# Reading an antibody interface with an archaeal helix-turn-helix protein

The target is a helix-turn-helix type 11 domain-containing protein from Archaea, possibly a single domain of it. The binder is an antibody Fv.

Target sequence: MGFENLSKLERQLYEYIKRNDFVTTPWSTARAAQHLGVSREEVYKALAKLTKEIRDNIWIFYHDGALRVVAE

Starting Fv: VH: QVQLVQSGAEVKKPGASVKVSCKASGYNFSLYPMHWVRQAPGQGLEWMGYIFPLLELRNYHQNFKDRVTMTRDTSISTAYMELSRLRSDDTAVYYCARVQSDDDDDKGLSPWGQGTTVTVSS VL: DIVMSQSPSSLSASVGDRVTITCKSSQSVYSSLYKKNLLAWYQQKPGKSPKLLIYWASNRASGVPDRFSGSGSGTDFTLTISSLQPEDFATYYCQQYYNGETFGQGTKLEIK

The site spans a helical face (R40, Y44, K45, A48, K52), strands (I60, Y62, A66 to R68) and loops (T24 to S28, D64, G65). Target residues carry no prefix, while H: and L: mark the binder's heavy and light chains, each numbered sequentially.

All structures and outcomes here come from computation rather than experiment. Each variant is compared with the template, the best design so far.

## L:S31Y

Does L:S31Y gain or lose affinity? It is predicted to lose a great deal. The CDR-L1 serine only grazes D64, and the tyrosine variant cannot be placed reliably. There may be too little room for a ring.

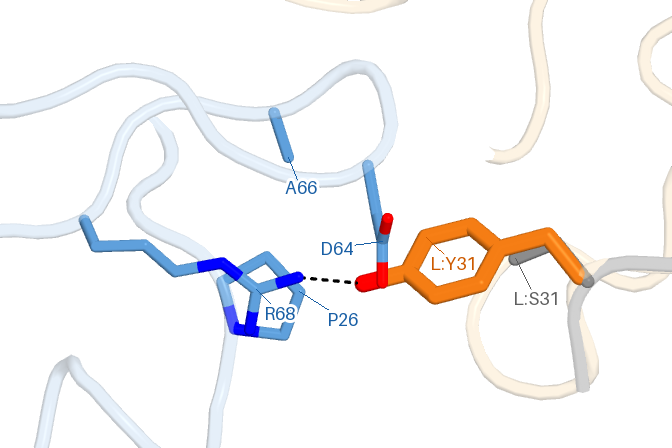
L:S31Y near D64 and A66, with the old binder overlaid on the new pose, the old side chain gray, the new orange and target residues blue. Each close-up shows one of several predicted models, with close polar atoms joined by dashes; the discussion ignores those that don't recur across predictions.

## L:Y34F

Does L:Y34F strengthen the binder's hold? No, predicted binding weakens. This CDR-L1 tyrosine rests against P26 and A66. Phenylalanine lacks only the hydroxyl, so that group may matter, although the uncertain model cannot show how.

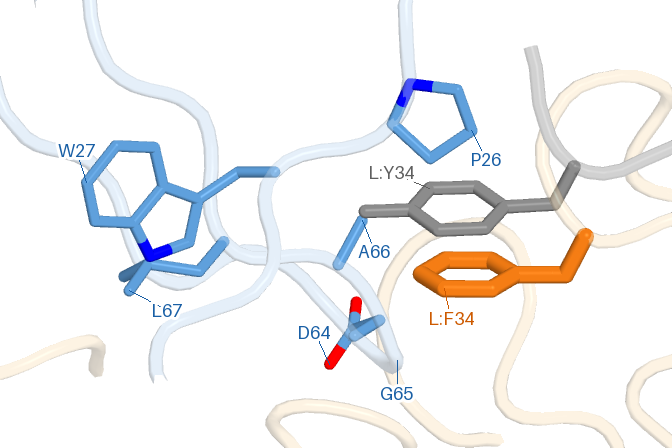
L:Y34F with P26, D64 and A66.

## L:Y98V

Should we prioritize L:Y98V? There is no particular reason to, as predicted binding is about the same. In CDR-L3, tyrosine lies against D64 and makes a backbone hydrogen bond with G65, whereas valine merely brushes D64. The ring seems dispensable, but the template keeps it.

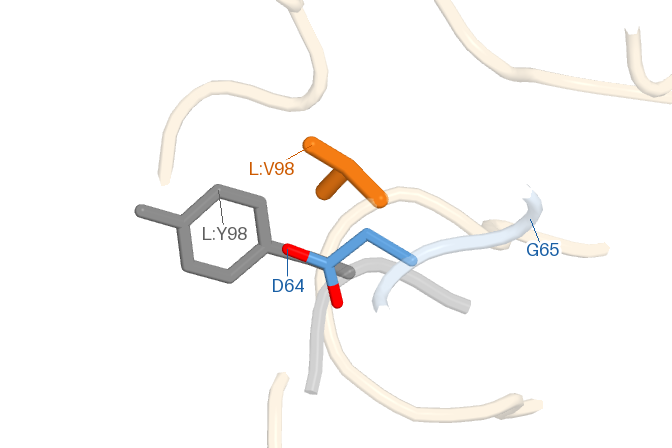
L:Y98V beside D64 and G65.

## L:L33F

Suppose we swap in L:L33F. Is that an upgrade? No, it is a large predicted downgrade. The CDR-L1 leucine nestles against T24, T25, P26 and R68. With phenylalanine no dependable arrangement emerges, perhaps because a rigid ring fits this loop poorly.

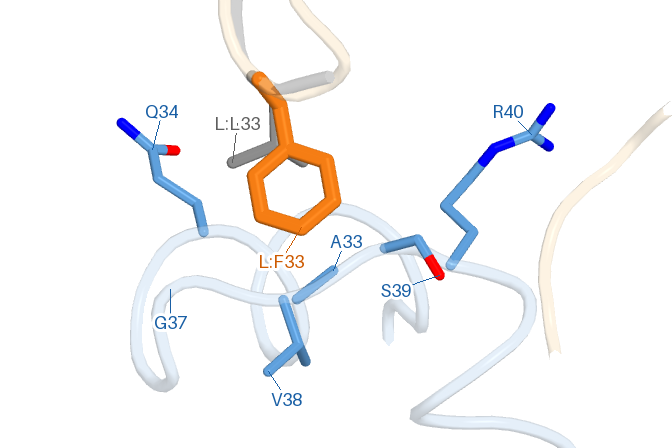
L:L33F near Q34, V38 and R40, with the old binder overlaid on the new pose.

## H:L57V

Is affinity gained or lost with H:L57V? The prediction is a loss. Leucine reaches from CDR-H2 to the hydrophobic I60. The shorter valine may fall short of it, though its placement is uncertain.

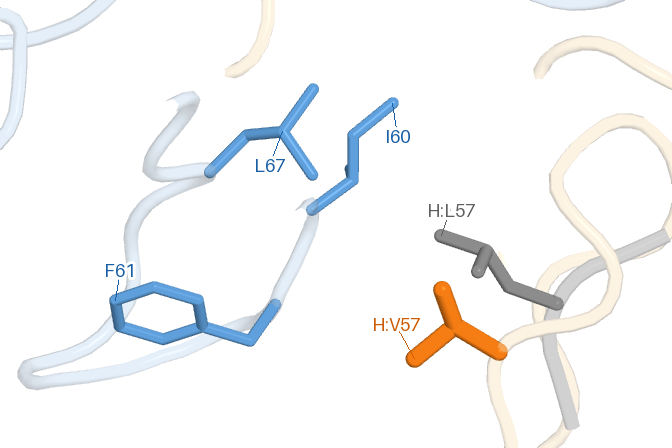
H:L57V with I60, F61 and L67.

## H:D103P

Does H:D103P tighten the grip? No, modelled binding gets weaker. This CDR-H3 aspartate forms a salt bridge with R40 and hydrogen bonds to S28 and the backbone of T29 and A30. Proline has no carboxylate to do either, a plausible cause, although the variant has no trustworthy structure.

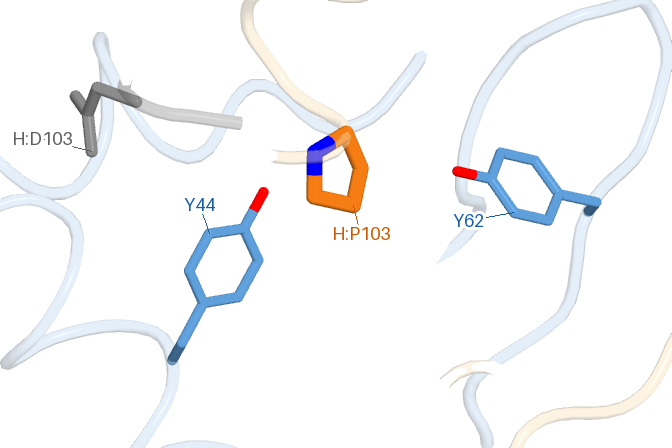
H:D103P with Y44 and Y62, the old binder superimposed on the new pose.

## H:D102T

Does H:D102T deserve priority? No, expected binding falls. The CDR-H3 aspartate only skims R40, and the threonine model is unreliable, so contacts explain little. Losing a negative charge near arginine may contribute.

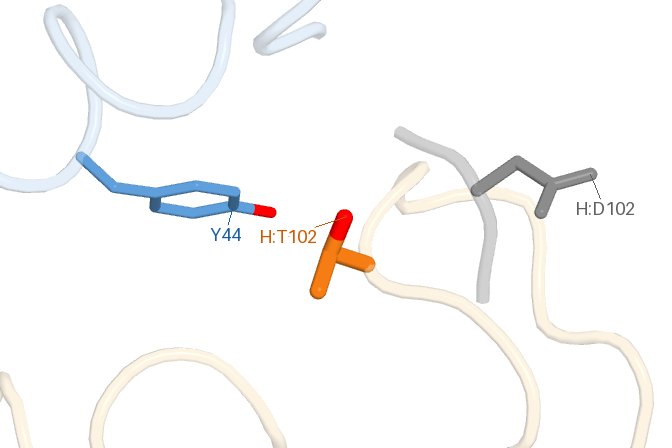
H:D102T with Y44, the old binder superimposed on the new pose.

## H:P33W

Would H:P33W be an upgrade? No, it is a steep computed downgrade. The compact CDR-H1 proline sits against Y62. Tryptophan leaves the binding geometry unresolved, and may crowd that ring or reshape the loop.

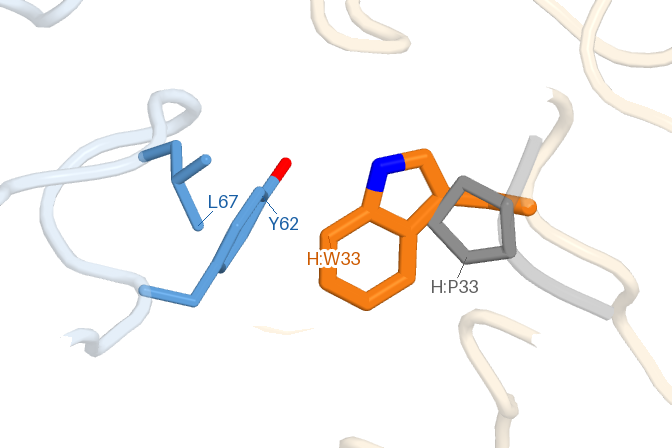
H:P33W beside Y62 and L67.

## H:D104Y

Does H:D104Y gain or lose affinity? It is predicted to lose affinity. This CDR-H3 aspartate hydrogen bonds to W27, T29 and Y44 and lies against W27 and L67. Tyrosine may be too bulky for that space, though its position is not established.

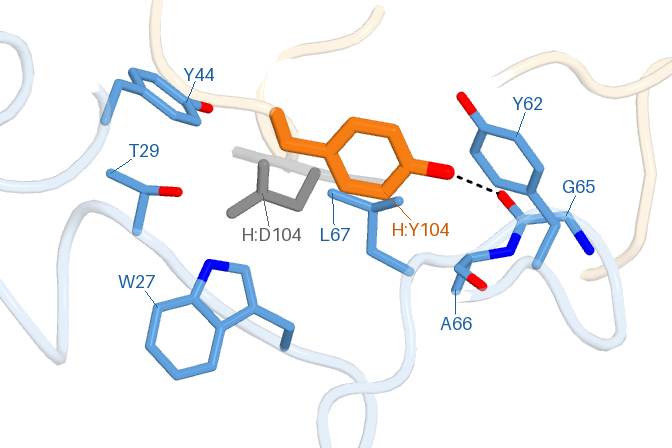
H:D104Y among W27, T29, Y44 and L67.

## H:D106E

Does H:D106E strengthen the hold? Yes, predicted binding improves, and this variant becomes the template. Aspartate in CDR-H3 rests on G65, while the longer glutamate lightly touches both G65 and Y62. Meanwhile Y62 gains contact with H:L57 and loses it with H:P33. These small shifts do not clearly explain the gain.

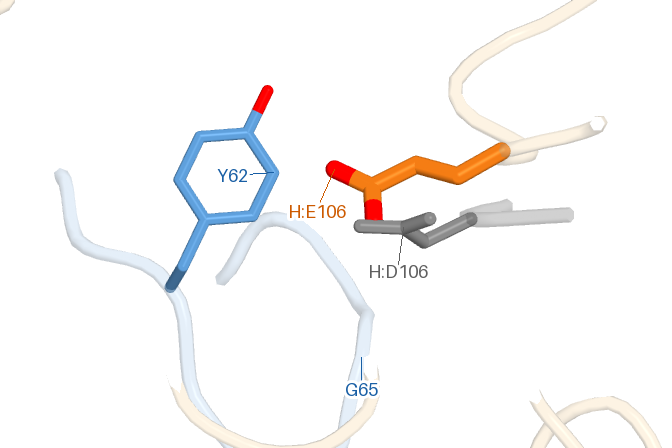
H:D106E with Y62 and G65.

## L:S31L

Should L:S31L be a priority to make? No, predicted binding falls sharply. Serine's light touch on D64 gives way to an uncertain complex. As with tyrosine, added bulk is a possible cause.

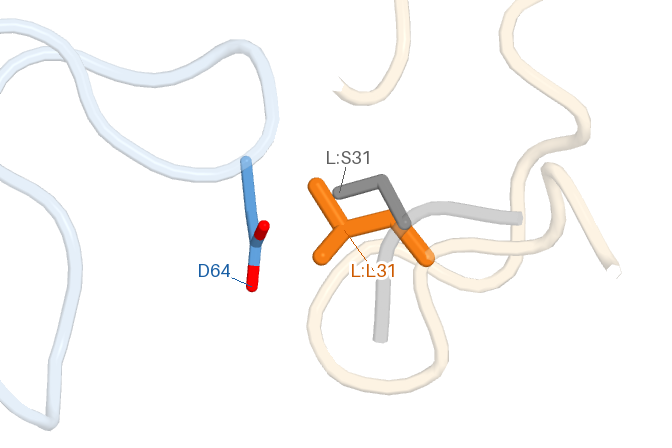
L:S31L beside D64.

## L:S31D

Suppose we use L:S31D instead. Is that an upgrade? No, it is a large modelled downgrade, with no reliable structure. Aspartate could repel D64, which serine grazes, but charge cannot explain tyrosine and leucine. What all three share is being larger than serine.

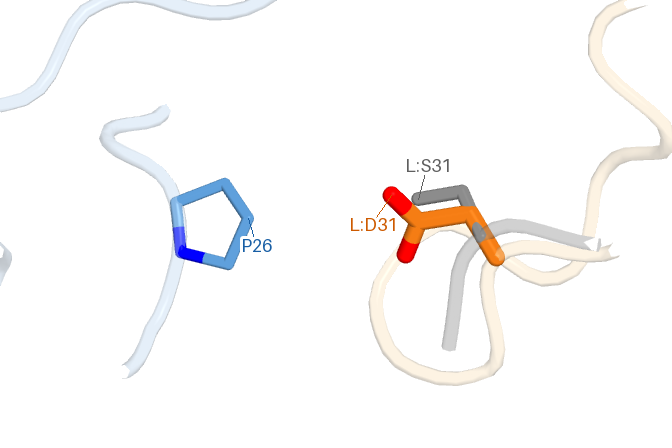
L:S31D with P26, the old binder overlaid on the new pose.

## H:D105I

Does H:D105I gain or lose affinity? It is predicted to gain greatly, and joins H:D106E in the template. The aspartate has no steady target contact, and isoleucine only brushes G65 and A66.

Its neighbours, however, gain backbone hydrogen bonds, H:D104 with L67 and H:E106 with G65. H:P33 also returns to Y62, while L:L33 leaves R68 and L:Y98 loses its backbone bond with G65. Replacing one charge in this acidic stretch with a strand-favoring residue may help CDR-H3 lie along the target's backbone.

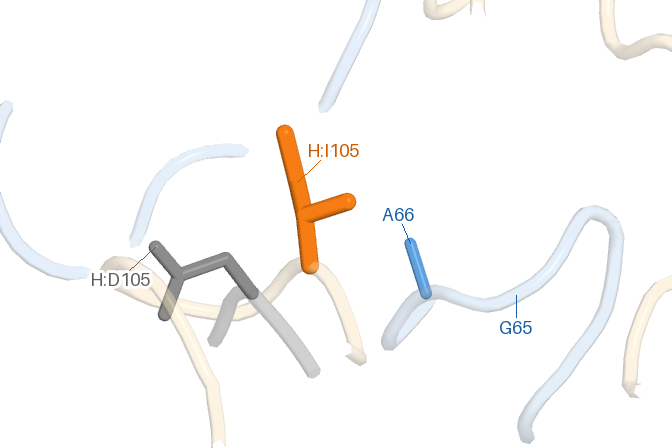
H:D105I beside G65 and A66.

## L:Y98Q

Does L:Y98Q strengthen binding? No, predicted binding stays roughly where it is, and the template stands. Tyrosine now hydrogen bonds to D64, including backbone to backbone. Glutamine keeps those bonds without the packing, again suggesting that the ring adds little.

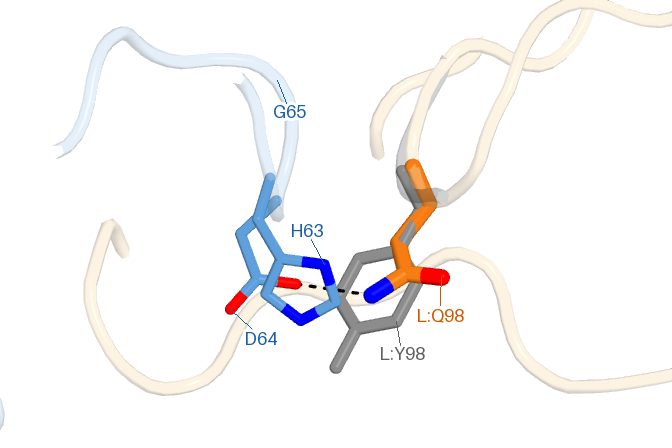
L:Y98Q with H63, D64 and G65.

## H:L55W

Should we prioritize H:L55W? No, computed binding drops steeply. This CDR-H2 leucine fits against Y44, L47, A48 and L67. Tryptophan keeps these and adds T51 and I60, and L:Y34 gains a hydrogen bond to R68.

Yet H:L31 loses its packing against E41, H:F52 against Y44 and H:L54 against K45. The large ring may wedge its neighbours off the helix, so more contact at one position need not help the whole interface.

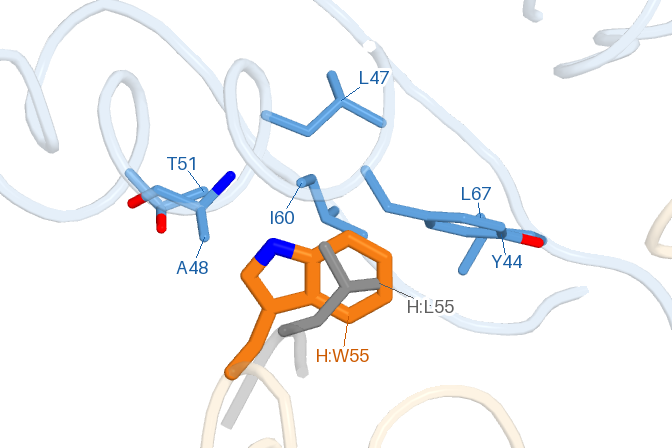
H:L55W among Y44, A48, T51, I60 and L67.

## H:L54I

Would swapping in H:L54I be an upgrade? Yes, it is a predicted upgrade, and it enters the template. Both side chains reach from CDR-H2 to Y44 and K45, so the contacts do not explain the difference. Branching nearer the backbone may improve the fit or steady the loop.

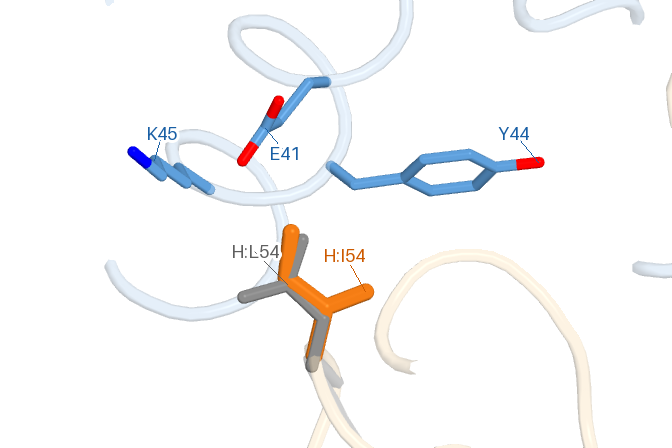
H:L54I with E41, Y44 and K45.

## H:D104I

Does H:D104I gain or lose affinity? Neither; predicted affinity is roughly conserved, and the template keeps aspartate. Isoleucine gives up the hydrogen bonds to W27, T29, Y44 and L67 and leans on S28 instead.

Elsewhere, H:N28 gains a hydrogen bond to E41, H:I105 settles against G65, and H:D103 shifts its packing from S28 to T29, while H:L57 and H:E106 leave Y62. These changes may offset one another, an accommodation perhaps unavailable to the larger tyrosine tried on the earlier template.

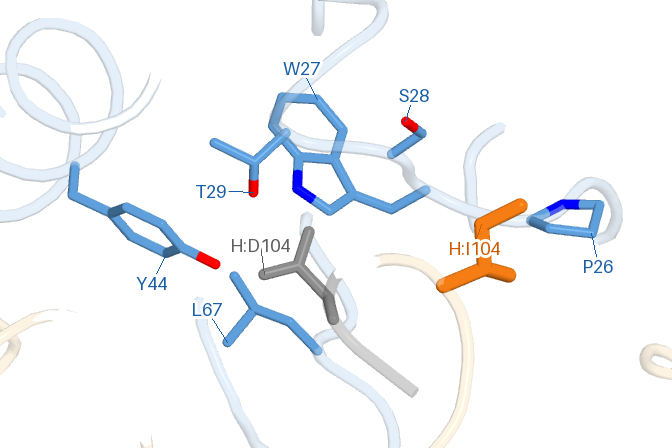
H:D104I among W27, S28, T29 and Y44.

## H:L54I + H:D105I + H:D106E

The best design of the series carries H:L54I + H:D105I + H:D106E. It is predicted to bind far better than the start, with a confidently modelled interface.

Final Fv: VH: QVQLVQSGAEVKKPGASVKVSCKASGYNFSLYPMHWVRQAPGQGLEWMGYIFPILELRNYHQNFKDRVTMTRDTSISTAYMELSRLRSDDTAVYYCARVQSDDDIEKGLSPWGQGTTVTVSS VL: DIVMSQSPSSLSASVGDRVTITCKSSQSVYSSLYKKNLLAWYQQKPGKSPKLLIYWASNRASGVPDRFSGSGSGTDFTLTISSLQPEDFATYYCQQYYNGETFGQGTKLEIK

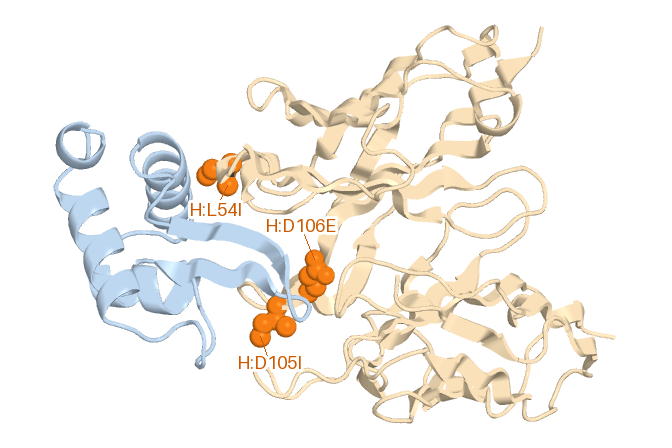
The whole final complex, with the target pale blue, the binder pale orange and the side chains of H:L54I + H:D105I + H:D106E as orange spheres.

## What does this target want from a binder?

Against the helix and strands, the predictions favor medium-sized hydrophobic side chains: H:I54 on Y44 and K45, H:L55 between the helix and L67, and H:L57 on I60 and Y62. Compact H:P33 also meets Y62, and H:E56, which no variant tests, pairs with K52.

In CDR-H3, they favor aspartates at H:102 and H:103 near R40, isoleucine over aspartate at H:105, and glutamate at H:106, with backbone hydrogen bonds to G65 and L67. In CDR-L1, they favor small L:S31 beside D64, aliphatic L:L33 along T24 to P26, and L:Y34 with its hydroxyl.

There is some freedom at L:98, which tolerates valine or glutamine, and at H:104, which tolerates isoleucine despite aspartate's many bonds. The predictions argue against enlarging L:S31, shortening H:L57 and, most consistently, introducing aromatic rings at L:31, L:33, H:33, H:55 or H:104.